# Fitting a nanobody to a DUF2188 protein from Luteimonas

How do you cover a greasy patch when its border is charged? That was the problem posed by this DUF2188 domain-containing protein from Luteimonas, where hydrophobic side chains on a strand and a helix lay among acidic, basic and polar neighbours. The binding outcomes you will meet are computational estimates from predicted structures, and neither structures nor outcomes were measured.

Here is the target: MESVHVTLRYNFQAGGWELVDDATSRVHALFHTRTAALASDIVDLLFAPRGGVLCIRGSDGCFESERRYPPALQAVAA

And here is the starting nanobody: QVQLVESGGGLVQPGGSLRLSCAASGSTSGITQMGWYRQAPGEQRESVASMFVGIGTSYADSVKGRFTISRDNAKNTVALQMNSLKPEDTAVYYCHAATYLRGSWTQYWGQGTQVTVSS

Folding the sequences together gives this model.
């Protein structure tokens, strides 16, 4: 399995920002604010060790930016 | 249908420690995450630490190494051990839980507990 793709988007029903797996549509977590989600290390936990891309949407649902997370190469880096 | 009750707030000098506790009651079987947010006057409510079922624990960068979230001995109870407290940690701390059932989220908040760090 390759890298992980997750979207951070506003869920109007929940009144919060959810992290959703792009491939499986699995909902991983909900944060009260977008800033709280981006300041949390949960995103690092979701992407380890495979790495991946976090797609960040605005409150209007449109793409705003993305963050890239490289794979963890613990055994090689030693 | 979930009620959250916080305890453990108070006044402490810089460098001191406090332990917050939050107990969930009611229809708790759907809780997928529990943790803490805080809000200082004039600021937005920010995440401090959370436990996510099936994922692990997360912390805000500003509290890493000083705060530890853990499960208490009671079911559906989380604690926040706060060490090396700073004046910047002064805020109302809110317990937060979320359920995800049948494709829908529901958020729950405690009433908040004041933590004040000052000499």
């Amino acid at each position: 399995m390759e890298s992980v793709h997750v979207t951070l988007r506003y869920n109007f029903q929940a009144g919060g920002w959810e992290l959703v797996d792009d491939a499986t549509s699995r909902v991983h977590a909900l944060f009260h604010t977008r800033t709280a989600a981006l300041a949390s290390d949960i995103v690092d936990l979701l992407f380890a060790p495979r790495g991946g891309v976090l797609c960040i949407r605005g409150s209007d649902g449109c793409f705003e930016s993305e963050r890239r997370y490289p794979p963890a190469l613990q055994a090689v880096a030693a | 249908q979930v009620q959250l009750v916080e305890s453990g707030g108070g006044l402490v000098q810089p460098g001191g420690s406090l332990r917050l506790s939050c107990a969930a009651s009611g229809s708790t079987s759907g809780i997928t995450q529990m943790g803490w947010y805080r809000q200082a006057p004039g600021e937005q409510r920010e995440s401090v630490a959370s436990m996510f079922v099936g994922i692990g624990t997360s912390y805000a960068d500003s509290v890493k190494g000083r705060f530890t979230i853990s499960r208490d001995n009671a079911k559906n109870t989380v604690a926040l051990q706060m060490n090396s407290l700073k004046p910047e940690d002064t805020a109302v701390y809110y317990c937060h839980a979320a359920t995800y059932l049948r494709g829908s989220w529901t958020q729950y908040w405690g009433q908040g507990t004041q933590v004040t760090v000052s000499s």

Numbering runs sequentially along each chain, not by an antibody scheme. Every substitution was made in the binder, on the working design, meaning the best one so far.

## Thr57 to Ile

The interface after Thr57 to Ile was plausibly as stable as before. This CDR2 threonine only grazed the target's Asp41 and Leu45, and isoleucine found no lasting partner, so we kept threonine.

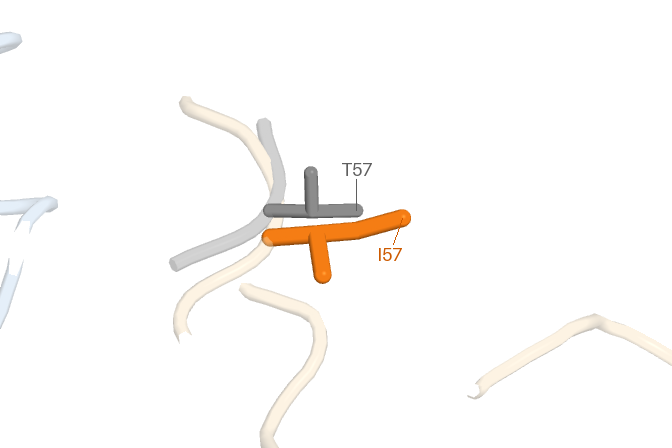
Thr57 to Ile, with the old side chain gray and the new orange; target residues, blue elsewhere, are too distant to draw. These views use one predicted model apiece and draw its polar contacts as dashes; the text counts only contacts that most of the models share.

## Gly54 to Asp

For the Gly54 to Asp variant, the interface was predicted to bind better. Glycine had made no steady contact, whereas aspartate gave CDR2 a salt bridge to the target's Arg26, a likely source of the gain. Binder Asp61 also gained a backbone hydrogen bond to target Ala39. This became the working design.

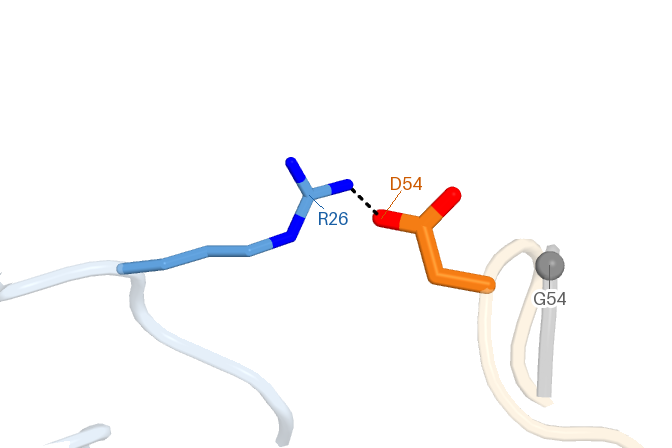
Gly54 to Asp, with target Arg26.

## Asp54 to Gly and Thr99 to Ile

Next we modeled Asp54 to Gly with Thr99 to Ile, and the pair appeared to impair binding. The bridge to target Arg26 vanished, as did the bond to Ala39, while neither residue at CDR3 position 99 engaged the target. That fitted a useful role for Asp54, which stayed.

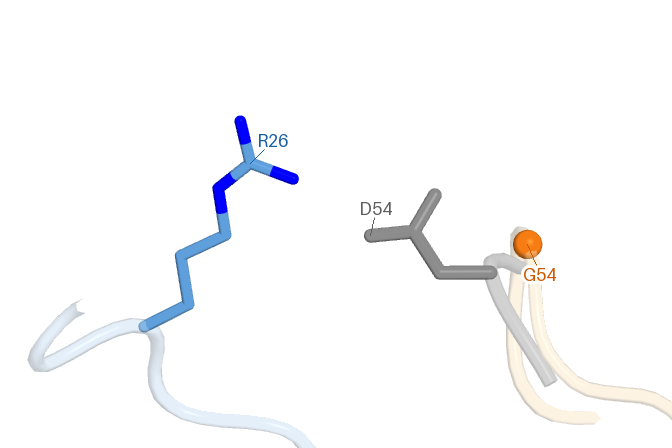
Asp54 to Gly, with target Arg26.

## Tyr100 to Ile

With Tyr100 to Ile, the binder likely ranked far below the working design. The CDR3 ring had rested against the target's Val27, which isoleucine scarcely reached, and binder Trp105 lost its hydrogen bond to target Glu18. Being hydrophobic was apparently not enough here.

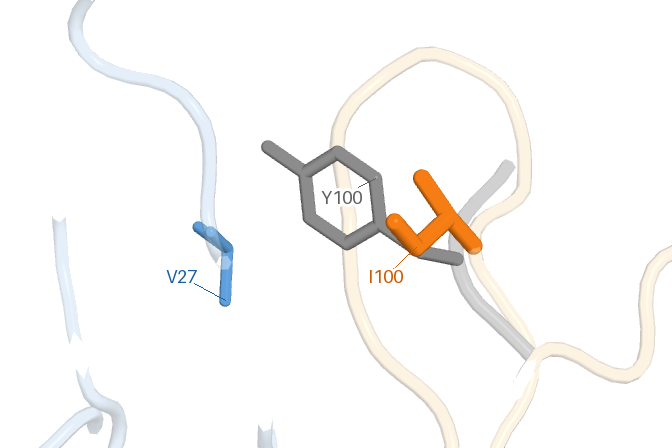
Tyr100 to Ile, with target Val27.

## Trp105 to Leu and Gln107 to Pro

This variant carried Trp105 to Leu and Gln107 to Pro in CDR3, and its predicted affinity roughly matched the working design's. Hydrogen bonds to the target's Gln13, Ala14, Gly15 and Glu18 disappeared, as did the Arg26 salt bridge. Yet leucine still covered target Val27, Ala29 and Leu30, and proline lay against Ala14 and Leu30. Perhaps that packing compensated, but neither substitution was kept.

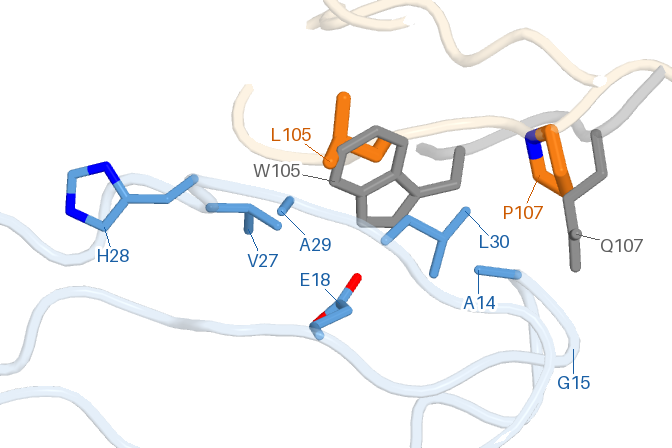
Trp105 to Leu and Gln107 to Pro, with target residues including Ala14, Glu18, Val27 and Leu30.

## Gly56 to Ile and Tyr100 to Ser

After Gly56 to Ile and Tyr100 to Ser, the interface was plausibly far less stable. No reliable pose emerged. Serine removed the ring that had met target Val27, while isoleucine added bulk at a CDR2 glycine with no steady contact. Either could have been responsible.

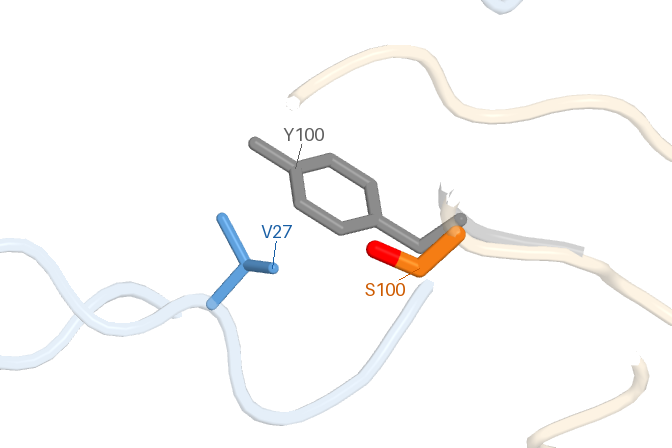
Tyr100 to Ser, overlaid on the earlier pose, with target Val27.

## Tyr59 to Asp

The Tyr59 to Asp variant was expected to bind far worse. This CDR2 tyrosine had hydrogen-bonded through its backbone to the target's Asp41, and with aspartate the binder could not be placed with confidence. Repulsion between neighbouring carboxylates was one possible reason.

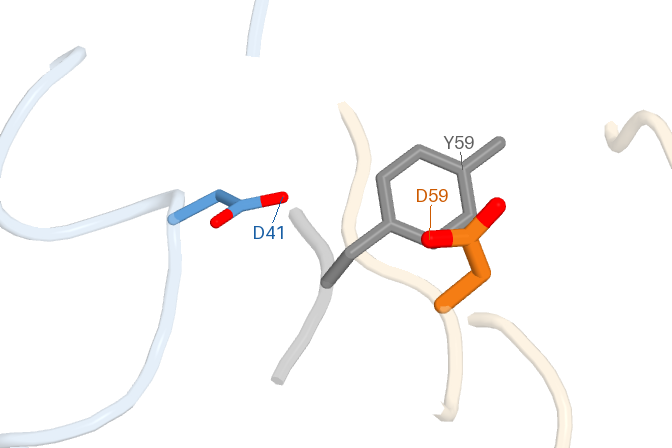
Tyr59 to Asp, with target Asp41.

## Ile55 to Leu and Gly56 to Ala

Ile55 to Leu with Gly56 to Ala appeared, in the model, to impair binding severely. Isoleucine had nestled among the target's His28, Ile42 and Leu46, and the variant's pose was uncertain. Leucine branches differently and alanine restricts the backbone more than glycine, so even these modest substitutions may have distorted CDR2.

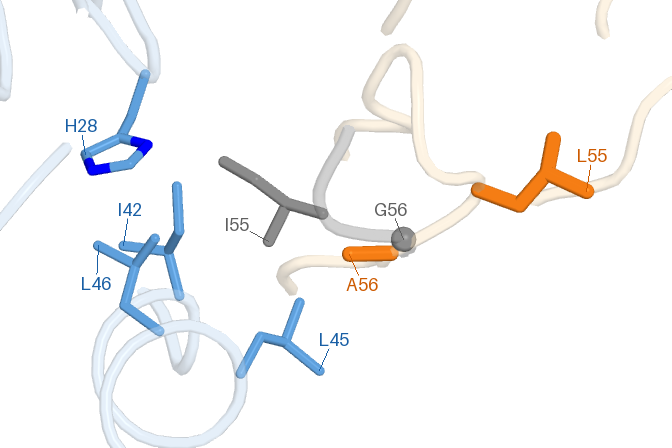
Ile55 to Leu and Gly56 to Ala, overlaid on the earlier pose, with target His28, Ile42, Leu45 and Leu46.

## Gly56 to Arg and Tyr59 to Arg

With Gly56 to Arg and Tyr59 to Arg, the binder likely fell far below the working design. You might expect arginine to suit the target's Asp41, but position 59 lost its bonds there, and both arginines merely brushed target Leu45. Binder Ile55 also left target His28, suggesting a shifted loop.

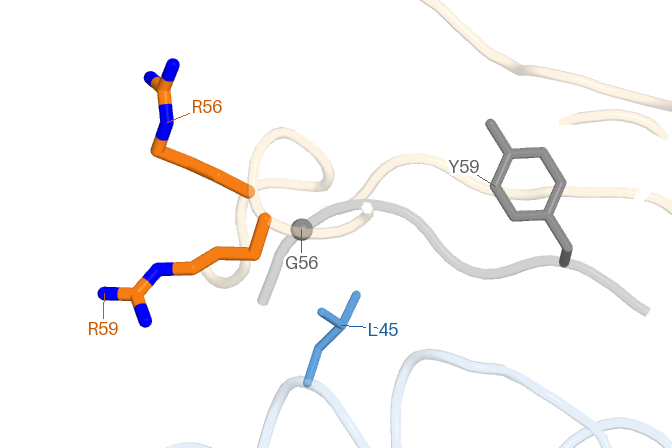
Gly56 to Arg and Tyr59 to Arg, with the old binder overlaid on the new pose beside target Leu45.

## Phe52 to Arg and Ile55 to Val

This variant combined Phe52 to Arg with Ile55 to Val, and predicted affinity dropped sharply. No trustworthy pose was found. The CDR2 phenylalanine had sat against the target's Ala29, Phe31 and Ile42, probably a poor home for a charge, though the valine's share could not be separated here.

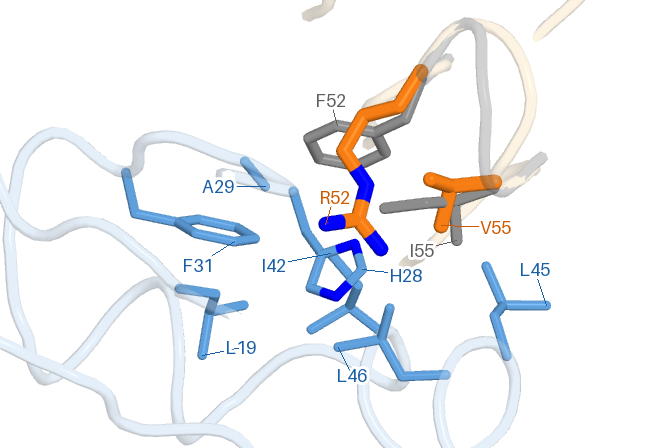
Phe52 to Arg and Ile55 to Val, overlaid on the earlier pose, with target residues including Ala29, Phe31 and Ile42.

## Tyr59 to Asn

The interface after Tyr59 to Asn was plausibly about as stable as before. Asparagine retained one backbone hydrogen bond to target Asp41, although the Arg26 bridge lapsed. So the ring seemed dispensable, and since asparagine resembles aspartate in size, charge better explained the earlier loss. Tyrosine stayed.

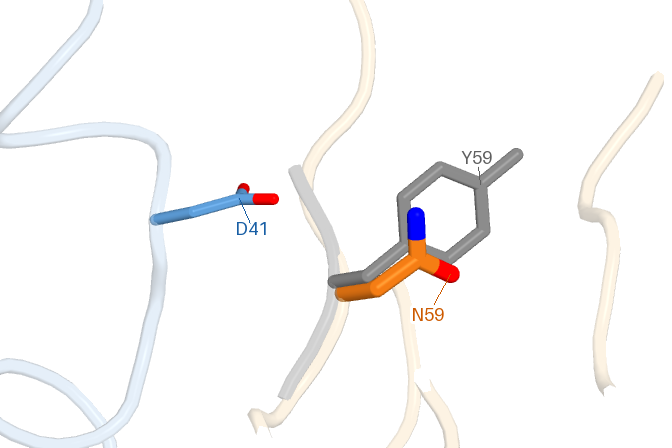
Tyr59 to Asn, with target Asp41.

## Ile55 to Thr and Ser104 to Thr

For the variant with Ile55 to Thr and Ser104 to Thr, predicted binding was far worse, with no dependable pose. Ser104 in CDR3 had hardly reached target Gln13. A hydroxyl at position 55, facing the target's Ile42 and Leu46, was the likelier cause, though it was never tested alone.

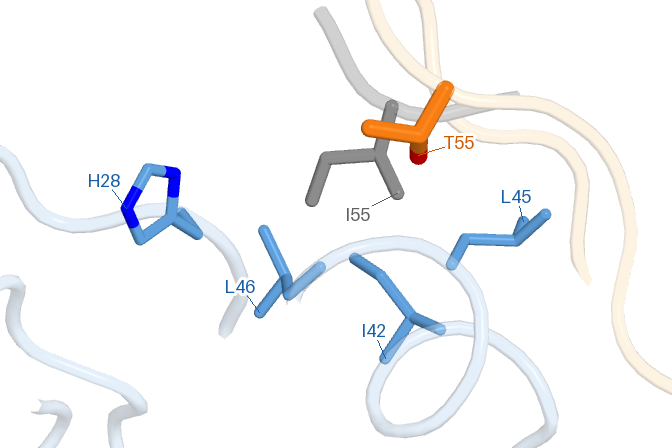
Ile55 to Thr, with target His28, Ile42, Leu45 and Leu46.

## Tyr100 to Phe

We modeled Tyr100 to Phe, and it appeared to leave binding essentially unaffected. Phenylalanine met the target's Val27 as tyrosine had, suggesting that the ring mattered more than its hydroxyl. The working design kept tyrosine.

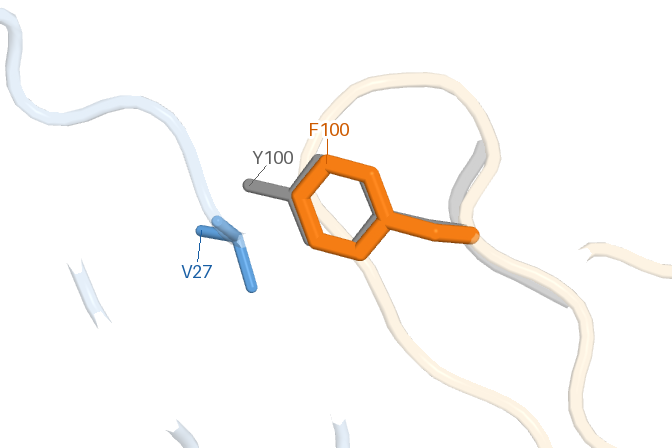
Tyr100 to Phe, with target Val27.

## Ile55 to Val and Ser104 to Arg

With Ile55 to Val and Ser104 to Arg, the binder likely ranked above the working design. Valine kept the contacts with target His28, Ile42 and Leu46 and added Leu45, while the long arginine lay against target Gln13. Both were carried forward. Valine's fit here also pointed to Arg52 as the trouble in their earlier pairing.

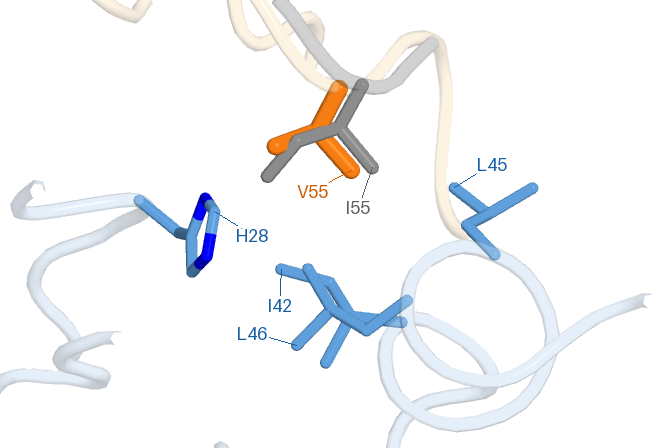
Ile55 to Val, with target His28, Ile42, Leu45 and Leu46.

## Arg104 to Ser

With Arg104 to Ser, predicted affinity decreased relative to the working design. Serine again fell almost short of the target's Gln13. Because Val55 remained, this isolated a benefit from arginine, probably its reach, and we kept it.

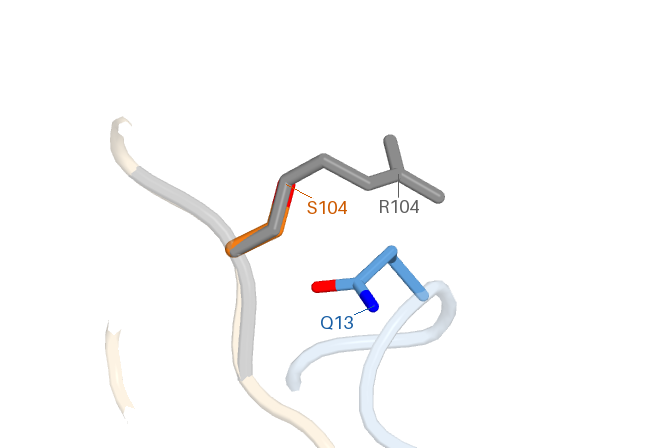
Arg104 to Ser, with target Gln13.

## Tyr59 to Asp

The interface after Tyr59 to Asp, now alongside Val55 and Arg104, was plausibly far less stable. Position 59 let go of the target's Asp41, and binder Val55 and Ser58 lost target His28 and Ile42, respectively. Like charges again offered an explanation.

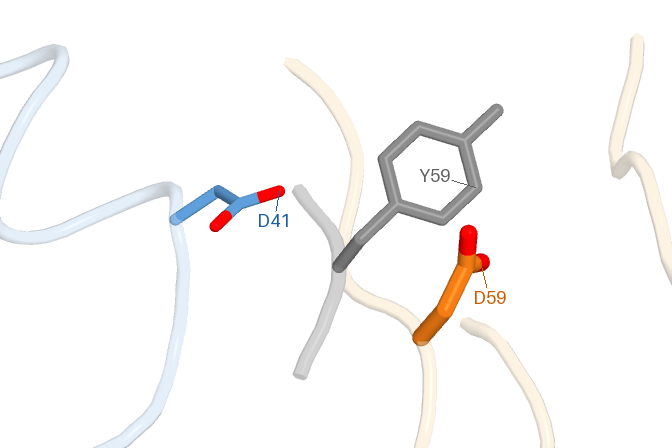
Tyr59 to Asp, with target Asp41.

## Gln33 to Arg and Phe52 to Gly

The variant with Gln33 to Arg and Phe52 to Gly was predicted to bind far worse, and its placement was unresolved. Gln33 in CDR1 had touched the target's Leu30 and hydrogen-bonded to its backbone, while glycine removed the ring covering target Ala29, Phe31 and Ile42. Either loss might have sufficed.

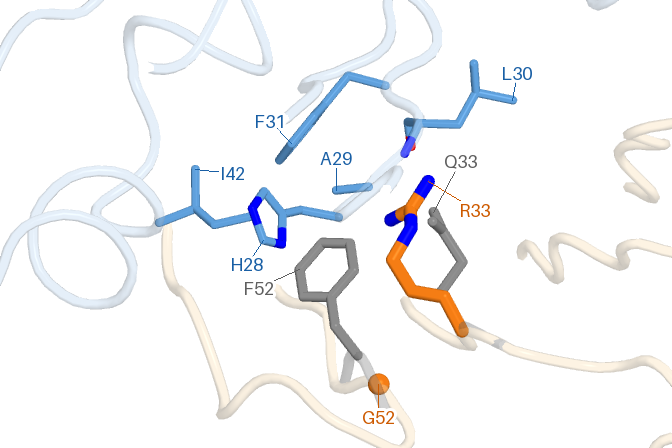
Gln33 to Arg and Phe52 to Gly, overlaid on the earlier pose, with target residues including Leu30, Phe31 and Ile42.

## Ser58 to Ala

In the model, Ser58 to Ala appeared to enhance binding. This CDR2 serine had hydrogen-bonded to the target's Ser40 and touched Asp41 and Ile42; alanine kept only Ile42. Fewer contacts hardly explained a gain, though a methyl may have suited that greasy neighbour better than a hydroxyl did. Alanine joined the working design.

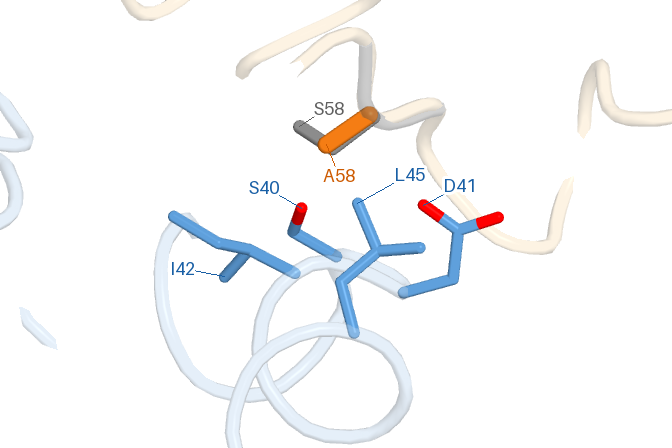
Ser58 to Ala, with target Ser40, Asp41, Ile42 and Leu45.

## Val53 to Asp and Ala98 to Met

With Val53 to Asp and Ala98 to Met, the binder likely ranked above the working design. Methionine in CDR3 settled against target Leu30, which alanine had only skimmed, while CDR2 position 53 still had no steady partner. Binder Asp54 gained a hydrogen bond to target His28, and Lys64 a salt bridge to target Asp44. Contacts from binder Val55 to Leu46, Tyr100 to Val27 and Trp105 to Glu18 were lost. Both substitutions were kept, and neither could be credited alone.

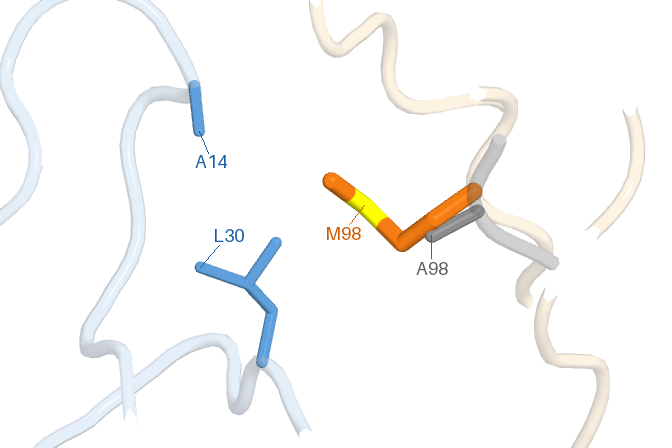
Ala98 to Met, with target Ala14 and Leu30.

## What this target wants

The best design carried Asp53, Asp54, Val55, Ala58, Met98 and Arg104. It had a confidently modeled interface and was predicted to bind far better than the start.

Its sequence was: QVQLVESGGGLVQPGGSLRLSCAASGSTSGITQMGWYRQAPGEQRESVASMFDDVGTAYADSVKGRFTISRDNAKNTVALQMNSLKPEDTAVYYCHAMTYLRGRWTQYWGQGTQVTVSS

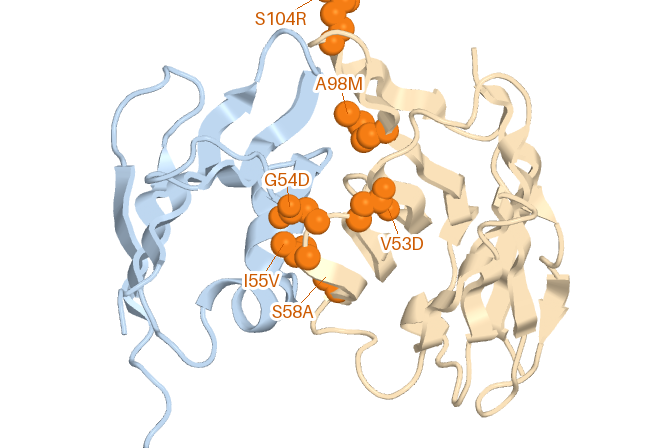
The final complex, target pale blue and binder pale orange, with side chains that differ from the start as orange spheres.

So what did the predictions favor? At the centre, they favored nonpolar cover: binder Phe52, Val55 and Ala58 around target Ile42, and Met98 and Trp105 on target Leu30. At the border, they favored an acid at binder position 54 facing Arg26, and a long arginine at 104 reaching Gln13.

The binder's Gln33, Tyr37 and Gln107 supplied hydrogen bonds to the target's backbone, and its Lys64 paired with target Asp41 and Asp44. Position 59 did best with neutral tyrosine or asparagine, and position 100 with an aromatic ring, even though that ring's contact with Val27 had faded by the end.

The clearest things to avoid were aspartate at 59 and isoleucine at 100. The predictions also went against every variant that replaced Phe52 or Gly56, or put threonine or leucine at 55, but those substitutions always came in pairs, so hold those lessons more loosely.